Biochemist: What surface does this antibody Fv cover?

Structural biologist: An arginine-rich patch of helices and loops, with some hydrophobic side chains, on an FCD domain-containing protein from Rhodobacterales. The structures, and whether each change helps or hurts binding, are computed, with no measurement to confirm them.

Biochemist: The target sequence is: MHDILSLLATLSRPRLLVRAARLGANDYRRHPHLRRLLGSHALPGHGASVMRLLEIEAEFDEQRRSRDAAYSVSDHVEVLSAVMGEARLLRAQLSAGRDAVT

The starting design is: VH: EVQLVQSGAEVKKPGDSLKISCKGSGYTSTNYYIGWVRQKPGKGLEWMGIIDIEDSVTRYSPSSLGQVSISVDKSISTAYLQWSSLKASDTAMYYCARWERYIVIAPDYEEKEYWGQGTLVTVSS VL: QSVLTQPPSVSAAPGQKVTISCSGSNSNFGGSWMSWYQQLPETAPKLLIYENNQRPSGIPDRFSGSKSGTSATLGITGLQTGDEADYYCGTDLDVDGGMVFGTGTKVTVL

A model of the two together, with the target as the first chain:
């Protein structure tokens, strides 16, 4: 998924959301957070997880933009934190893969 | 560098329509908002509303909703504030300002905020 | 009522310190983050402080901000004649792009 990181490089959101999500990303843990967000005990790899989280995040952002009564700022922040956490782990995985080839 | 240049001062009568502009330059992305802030004579700053340049979605303050219209022409990087029927109470200085959207996975951003020079609107009979 | 209340004016001699309070009657404006603006006579507002206590590049460290609960404070040390201006607190942009400004404080340098 060599284009996932390029896709993420174009994702922009309101600064309040991004700053709150960065704080939450410091405490991100795959098992409790990702399992709840994806509704699955079998956690995907980091690339697949990012793609799934982006689908969920897009639904929250549409709710925000349309002022949907169901919109939750805290849930949106949690999903964005998971996107950041999985993106960091994906980068680390890709770097480790290059080192292993040497 | 980013610059916001507003249209010139206006002298109008109650009932007139008016469209003032805020032209941006010095940037190439649409990852920002343009907002409008008014300052009535001798009064403080009042946020009126904002437009997301990427998707043209607008938000208005309660006092501005239904009273003004905010729009953008992306092809010329210009935002507008428009009245269909001015009132004497619309006499004010009107500023446009730009706020950045943040890239989710980028490092922390230093806050950058840009303001136009203001457009004085005078509405009197 | 979404009002951020500031004292109408404060004054001090050059070189002294002034503080400007900003009080909200409602704690839910854009979460808990506050900004401060300087408006020199006949100019557009200029951002001094964002996210309660952060200074943009080019703002001297004699400007400082703090926040506790629904109250925020701007401090100006080493007061200079060029600091004579109106100062506004404001909520930071919320997730929908909304914000509220304070009532404003005129700083006079004696």
């Amino acid at each position: 998924m060599h284009d996932i990181l390029s896709l993420l490089a174009t994702l922009s959101r309101p600064r309040l959301l991004v700053r709150a999500a960065r704080l939450g990303a410091n405490d991100y843990r795959r098992h409790p957070h990702l399992r709840r967000l994806l509704g699955s005990h079998a956690l995907p790899g980091h690339g697949a997880s990012v793609m799934r989280l982006l689908e969920i995040e897009a639904e929250f952002d549409e709710q925000r933009r349309s002022r949907d009564a169901a919109y939750s700022v805290s849930d949106h922040v949690e999903v964005l934190s998971a996107v950041m956490g999985e993106a960091r782990l994906l980068r680390a995985q890709l770097s480790a893969g290059r080192d292993a080839v040497t | 560098e980013v610059q916001l240049v507003q249209s010139g001062a206006e002298v109008k009568k109650p009932g007139d329509s008016l469209k003032i502009s805020c032209k941006g330059s010095g940037y190439t992305s649409t990852n920002y908002y343009i907002g409008w802030v008014r300052q009535k004579p001798g009064k403080g700053l009042e946020w009126m509303g904002i437009i997301d340049i990427e998707d043209s979605v607008t938000r208005y303050s309660p006092s501005s909703l239904g009273q003004v219209s905010i729009s953008v022409d992306k092809s010329i990087s210009t935002a507008y504030l428009q009245w269909s029927s001015l009132k004497a109470s619309d006499t004010a200085m009107y500023y446009c300002a730009r706020w950045e959207r943040y890239i989710v996975i980028a490092p922390d951003y230093e806050e950058k905020e840009y303001w136009g020079q203001g457009t004085l609107v005078t509405v009197s009979s | 009522q979404s009002v951020l209340t500031q004292p109408p004016s404060v004054s001090a001699a050059p070189g002294q310190k002034v503080t400007i309070s900003c009080s909200g009657s409602n704690s839910n404006f854009g979460g808990s983050w506050m900004s401060w603006y300087q408006q020199l006579p006949e100019t557009a507002p200029k951002l001094l402080i964002y996210e309660n206590n952060q200074r943009p590049s080019g703002i001297p460290d004699r400007f400082s901000g703090s926040k506790s609960g629904t109250s925020a404070t701007l401090g100006i040390t080493g007061l200079q004649t060029g600091d004579e201006a109106d100062y506004y607190c404001g909520t930071d942009l919320d997730v929908d792009g909304g914000m509220v400004f304070g009532t404003g404080t005129k700083v006079t340098v004696l």

Structural biologist: Numbering is sequential along each chain. Binder residues carry VH or VL, and unlabelled ones are the target's.

Biochemist: The first design combines VH Tyr33→Phe and VL Val95→Ile. What happens?

Structural biologist: VH Tyr33 grazes Pro14, while VL Val95 sits against Leu16, Leu17 and Val73 and hydrogen-bonds to Arg64 through backbone. The pair is predicted to weaken binding. No reliable pose emerges, so crowding by isoleucine is only a guess.

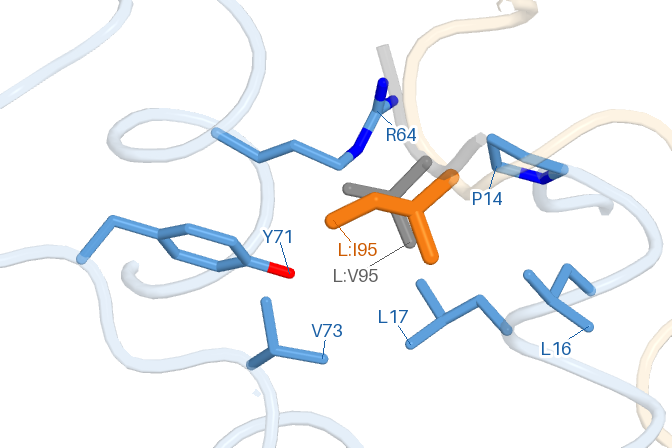
VL Val95→Ile near Leu16, Leu17 and Val73, with the old side chain gray, the new orange and target residues blue. Dashes in these pictures mark polar contacts in a single prediction; the text goes by what most predictions agree on, which may be fewer bonds.

Biochemist: What about VH Tyr109→Trp with VH Glu111→Gly?

Structural biologist: The tyrosine brushes Arg22, and the glutamate forms a salt bridge with Arg15. This is expected to hurt. The pose is uncertain, though glycine may leave CDR-H3 too flexible.

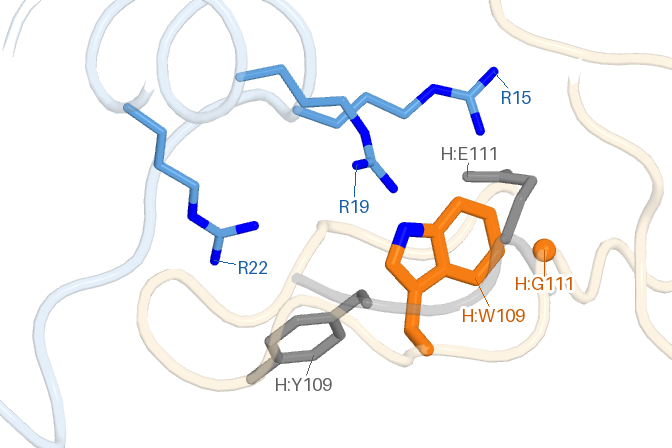
VH Tyr109→Trp and VH Glu111→Gly, overlaid on the earlier pose near Arg15 and Arg22.

Biochemist: And VH Ile103→Val with VH Tyr109→Met?

Structural biologist: The isoleucine rests on Ala9 and Ser12, and the tyrosine just reaches Arg22. Binding is predicted to weaken, with no dependable structure to explain why.

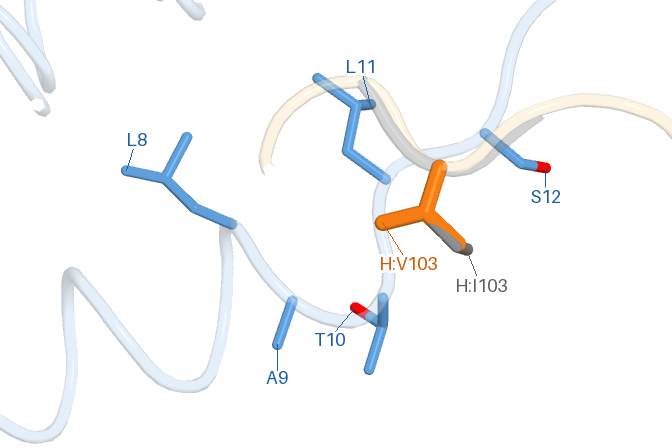
VH Ile103→Val beside Ala9 and Ser12.

Biochemist: How do VH Glu100→Lys and VL Asp96→Ser fare?

Structural biologist: The glutamate grazes Arg15, and the aspartate pairs with Arg67. The mutations are expected to hurt. The pose is unresolved, but a more positive binder plausibly suits these arginines poorly.

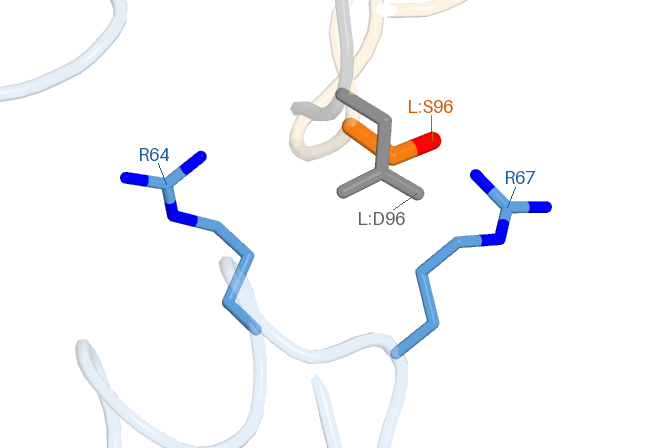
VL Asp96→Ser, overlaid on the earlier pose near Arg64 and Arg67.

Biochemist: Suppose we take VH Tyr33→Ile and VH Ile105→Val?

Structural biologist: The tyrosine skims Pro14, and the isoleucine lies against Leu8 and Ala9. Together they are predicted to weaken binding. The model cannot place this design reliably, leaving the cause open.

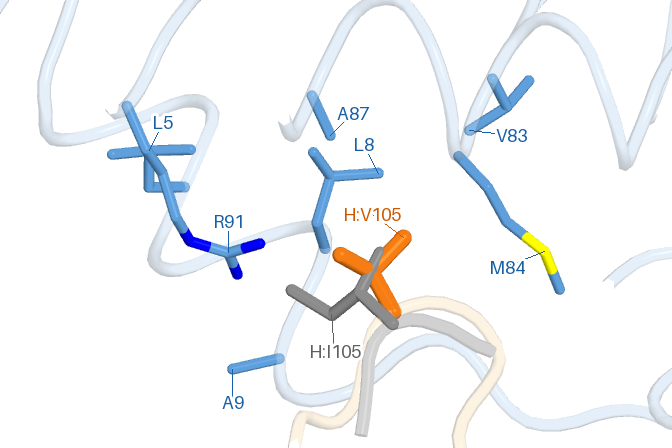
VH Ile105→Val near Leu8, Ala9 and Met84.

Biochemist: What of VH Glu100→Ser with VH Ala106→Pro?

Structural biologist: The glutamate lightly contacts Arg15, and the alanine's backbone hydrogen-bonds to Arg22. These are expected to hurt. The pose is doubtful, though proline could distort that backbone.

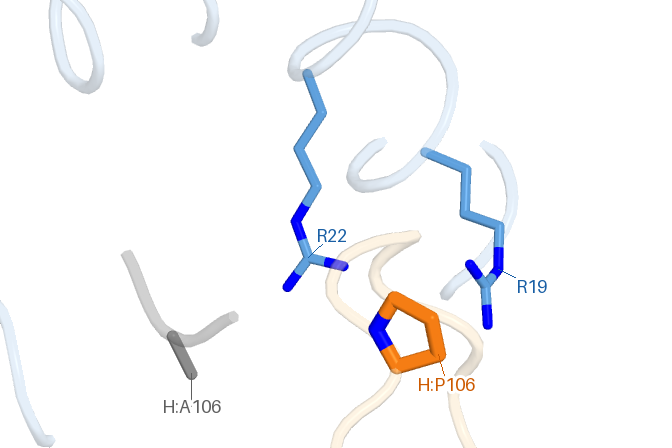
VH Ala106→Pro, overlaid on the earlier pose near Arg19 and Arg22.

Biochemist: And two aromatics in CDR-L3, VL Leu93→Phe and VL Val95→Tyr?

Structural biologist: The leucine brushes Arg15 and Leu16, while the valine meets Leu16, Leu17 and Val73. The prediction is weaker binding, without a trustworthy pose, so the starting design remains the running best. The rings may be too bulky.

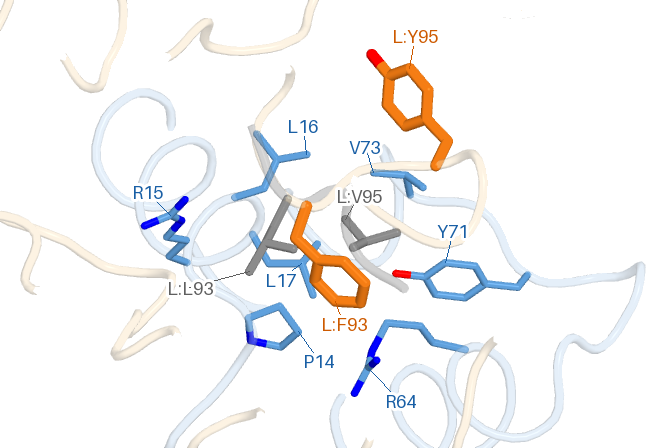
VL Leu93→Phe and VL Val95→Tyr, overlaid on the earlier pose near Leu16, Leu17 and Val73.

Biochemist: What do VH Pro107→Glu and VH Glu111→Pro do?

Structural biologist: The proline grazes Arg22, and the glutamate has its Arg15 salt bridge. This design is predicted to strengthen binding greatly and becomes the running best. VH Glu107 just reaches Arg88, and VH Pro111 only skims Arg15. VH Val104 gains contact with Ser12, while VH Arg101 loses a hydrogen bond but escapes the like charges of Arg13 and Arg64. Those contacts hardly explain so large a gain; perhaps moving the proline reshapes CDR-H3 favorably.

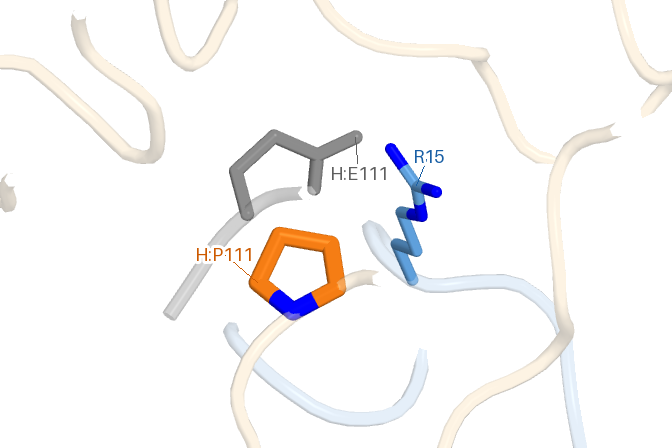
VH Glu111→Pro beside Arg15.

Biochemist: On that background, what about VH Asn31→Arg, VH Arg101→Glu and VH Ile105→Gly?

Structural biologist: The asparagine brushes Ser12, the arginine hydrogen-bonds to Ser12 and leans on Arg13, and the isoleucine covers Leu8 and Ala9. The trio is expected to help, and all three carry forward. VH Glu101 keeps the Ser12 bond, adds one to Arg13's backbone and reaches Pro14. The backbone of VH Gly105 bonds to Leu8 and Arg91. Better charge matching and a closer backbone approach probably outweigh placing VH Arg31 near Arg65.

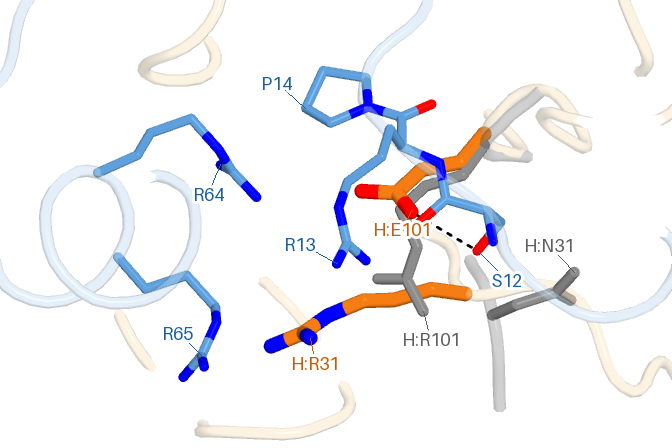
VH Arg101→Glu and VH Asn31→Arg near Ser12, Arg13 and Arg65.

Biochemist: How about VH Val104→Tyr, VH Asp108→Asn and VL Val95→Ala?

Structural biologist: VH Val104 bonds backbone to backbone with Leu11 and nestles among Leu11, Arg13, Leu80 and Met84. The aspartate has no lasting contact, and VL Val95 touches Leu17. Binding is predicted to weaken sharply. No credible pose results; tyrosine may overfill the valine's niche, but its effect is not isolated.

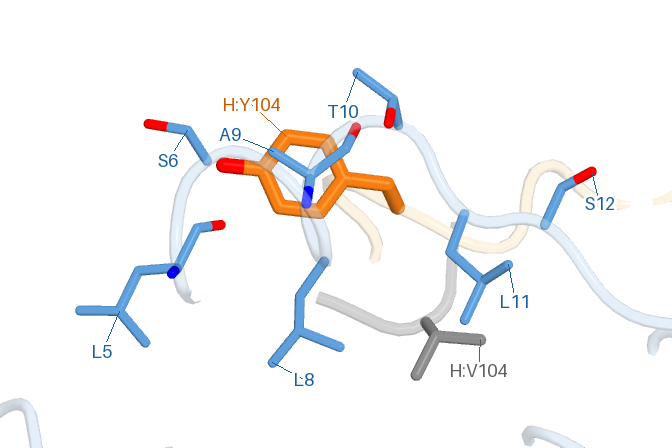
VH Val104→Tyr, overlaid on the earlier pose near Leu8, Leu11 and Ser12.

Biochemist: And VH Thr30→Ile, VH Tyr102→Trp and VH Ile103→Met?

Structural biologist: The threonine grazes Ser12, and the isoleucine contacts Ala9 and Ser12. The tyrosine bonds to Arg13's backbone and Arg19, lying against Arg15, Val18 and Arg19. This set is expected to hurt. VH Ile30 changes little, but tryptophan loses Arg19 and methionine shifts to Thr10 and Leu11, suggesting a poorer fit.

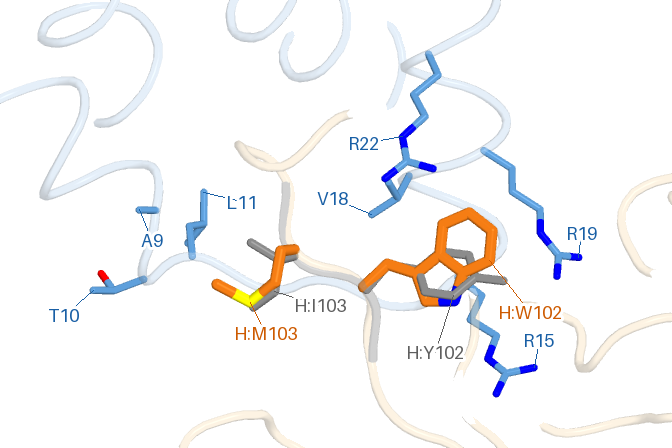
VH Tyr102→Trp and VH Ile103→Met near Thr10, Arg15 and Arg19.

Biochemist: What follows from VH Val57→Glu, VH Lys112→Tyr and VL Trp33→Tyr?

Structural biologist: The valine skims Arg67, the lysine's backbone bonds to Arg15, and the tryptophan spans Leu16, Arg19, Ala20 and Leu23. They are predicted to weaken binding. VH Glu57 gains an Arg67 salt bridge and VH Tyr112 keeps the backbone bond, but VL Tyr33 retains only Arg19, and VH Glu113 loses its Arg15 bridge. The losses probably outweigh the gain.

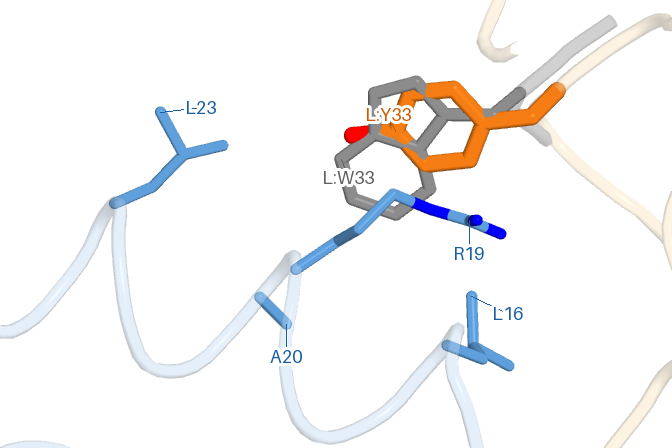
VL Trp33→Tyr near Leu16, Arg19, Ala20 and Leu23.

Biochemist: What about VH Glu101→Lys, VH Gly105→Ile and VL Gly98→Ser?

Structural biologist: The glutamate bonds to Ser12 and Arg13, VH Gly105 to Leu8 and Arg91, and VL Gly98 has no steady partner. The combination is expected to hurt. Lysine merely leans on Arg13, isoleucine returns to Leu8 and Ala9, and serine adds no contact. The missing hydrogen bonds are the likely cost.

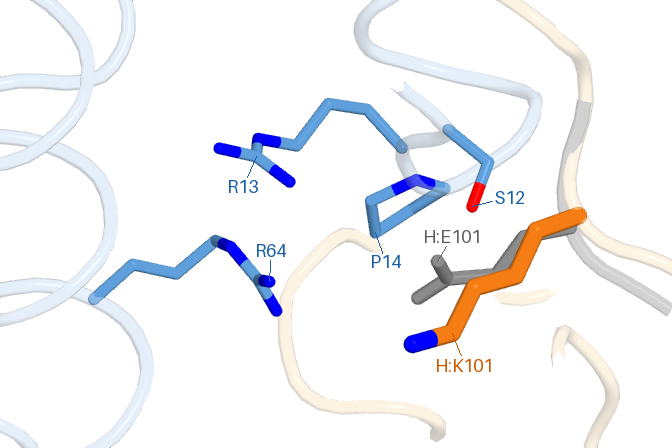
VH Glu101→Lys near Ser12, Arg13 and Arg64.

Biochemist: And VH Ala106→Ser with VH Pro111→Ile?

Structural biologist: Here the alanine brushes Arg22 and the proline Arg15. Weaker binding is predicted. Serine gains a backbone bond to Arg22 and isoleucine settles against Arg15, yet VH Tyr102 and VL Asp92 lose polar contacts with Arg19. Removing the proline may let the loop shift.

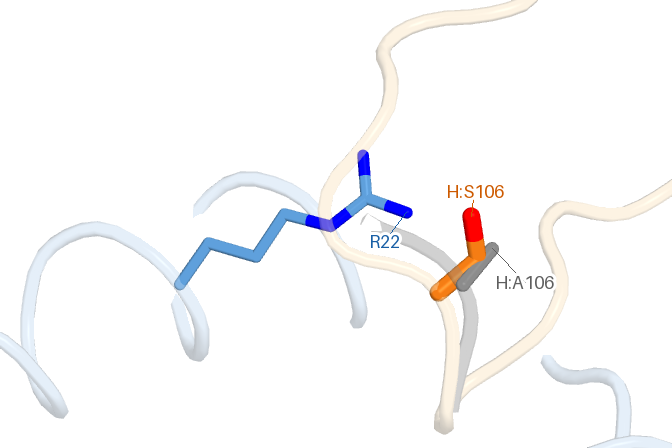
VH Ala106→Ser beside Arg22.

Biochemist: How do VH Glu54→Phe and VH Glu101→Arg compare?

Structural biologist: The first glutamate has no persistent contact; the second engages Ser12, Arg13 and Pro14. The pair is expected to hurt. Phenylalanine finds no partner, while arginine still bonds to Ser12 but sits near Arg13 and Arg64, which probably repel it.

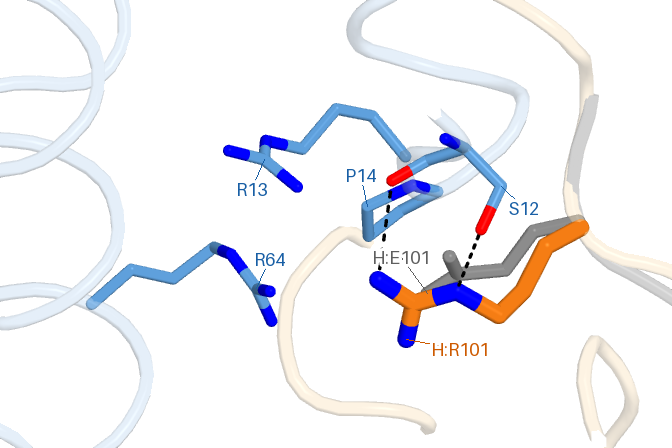
VH Glu101→Arg near Ser12, Arg13 and Arg64.

Biochemist: What happens with VH Tyr109→Asp and VL Asp92→Asn?

Structural biologist: The tyrosine now lies against Val18 and Arg22, and the aspartate pairs with Arg19. This design is predicted to strengthen binding and becomes the running best. VH Asp109 forms a salt bridge with Arg22, VL Asn92 trades its bridge for contact with Leu16, and VL Asp96 gains one with Arg64. The charges seem better placed, though neither mutation is tested alone.

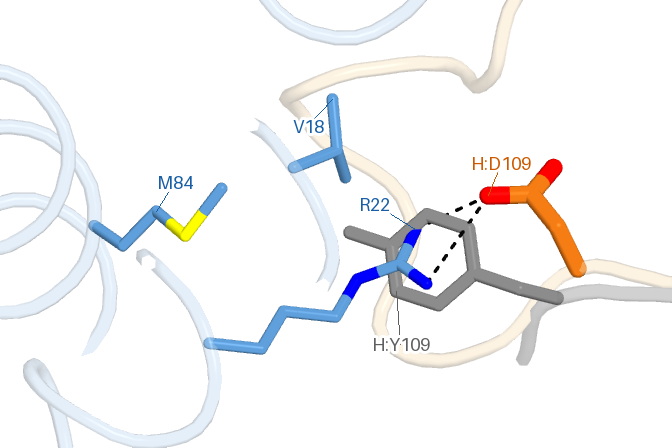
VH Tyr109→Asp near Val18 and Arg22.

Biochemist: And VH Tyr102→Trp, VH Ile103→Phe and VL Glu51→Tyr?

Structural biologist: The tyrosine contacts Arg13, Arg15 and Val18, the isoleucine touches Ala9 and bonds to Arg22 through its backbone, and the glutamate pairs with Arg19. These mutations are expected to hurt. Tryptophan keeps the same contacts, but phenylalanine moves to Thr10 and Ser12. VL Tyr51 bonds to Arg15's backbone and meets Leu16, which probably fails to repay the lost salt bridge and several lost hydrogen bonds.

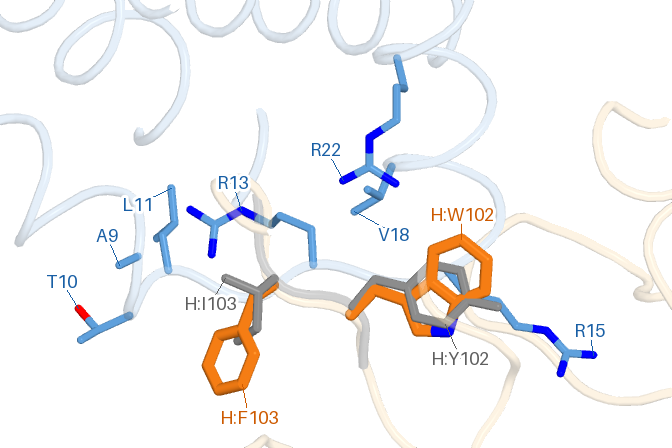
VH Tyr102→Trp and VH Ile103→Phe near Thr10, Arg15 and Val18.

Biochemist: What about VH Ile103→Ser with VH Lys112→Arg?

Structural biologist: The isoleucine touches Ala9, and their backbones bond to Arg22 and Arg15, respectively. Binding is predicted to stay about the same, so the running best stands. Both backbone bonds survive, and serine's new hydrogen bond to Ala9's backbone may offset the lost packing.

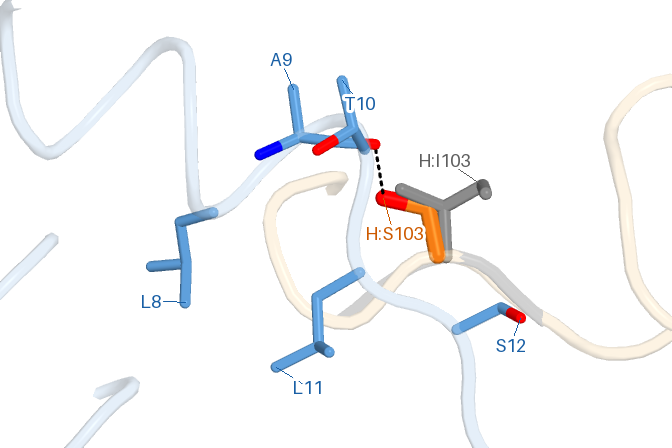
VH Ile103→Ser near Ala9 and Ser12.

Biochemist: Which design is best overall?

Structural biologist: The one carrying VH Asn31→Arg, Arg101→Glu, Ile105→Gly, Pro107→Glu, Tyr109→Asp and Glu111→Pro, plus VL Asp92→Asn. It is predicted to bind far more strongly than the start, with a confidently modelled interface.

Its sequence is: VH: EVQLVQSGAEVKKPGDSLKISCKGSGYTSTRYYIGWVRQKPGKGLEWMGIIDIEDSVTRYSPSSLGQVSISVDKSISTAYLQWSSLKASDTAMYYCARWEEYIVGAEDDEPKEYWGQGTLVTVSS VL: QSVLTQPPSVSAAPGQKVTISCSGSNSNFGGSWMSWYQQLPETAPKLLIYENNQRPSGIPDRFSGSKSGTSATLGITGLQTGDEADYYCGTNLDVDGGMVFGTGTKVTVL

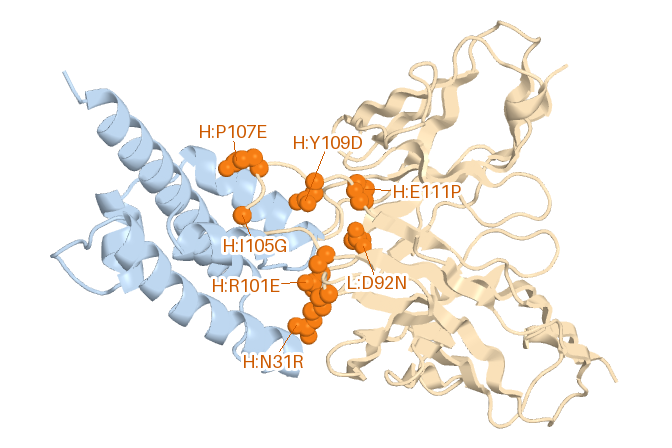
The final complex, with the target pale blue, the binder pale orange and side chains differing from the start as orange spheres.

Biochemist: So what does this target want from a binder?

Structural biologist: The predictions favor a CDR-H3 that hydrogen-bonds along the backbone from Leu8 to Arg13, using VH Glu101, Tyr102, a compact hydrophobic Val104 and a tiny Gly105, with VH Pro111 perhaps setting its shape. They favor acids facing the arginines: VH Glu107 at Arg88 and Arg91, VH Asp109 at Arg22, VH Glu113 at Arg15, VL Glu51 at Arg19 and VL Asp96 at Arg64. VL Trp33 and VL Val95 cover the hydrophobic surface around Leu16.

Because mutations come in groups, individual preferences remain inferences. Still, the predictions argue against positive charge at VH 101, larger side chains at VH 102 to 104, a smaller ring at VL 33 and replacing VL Val95.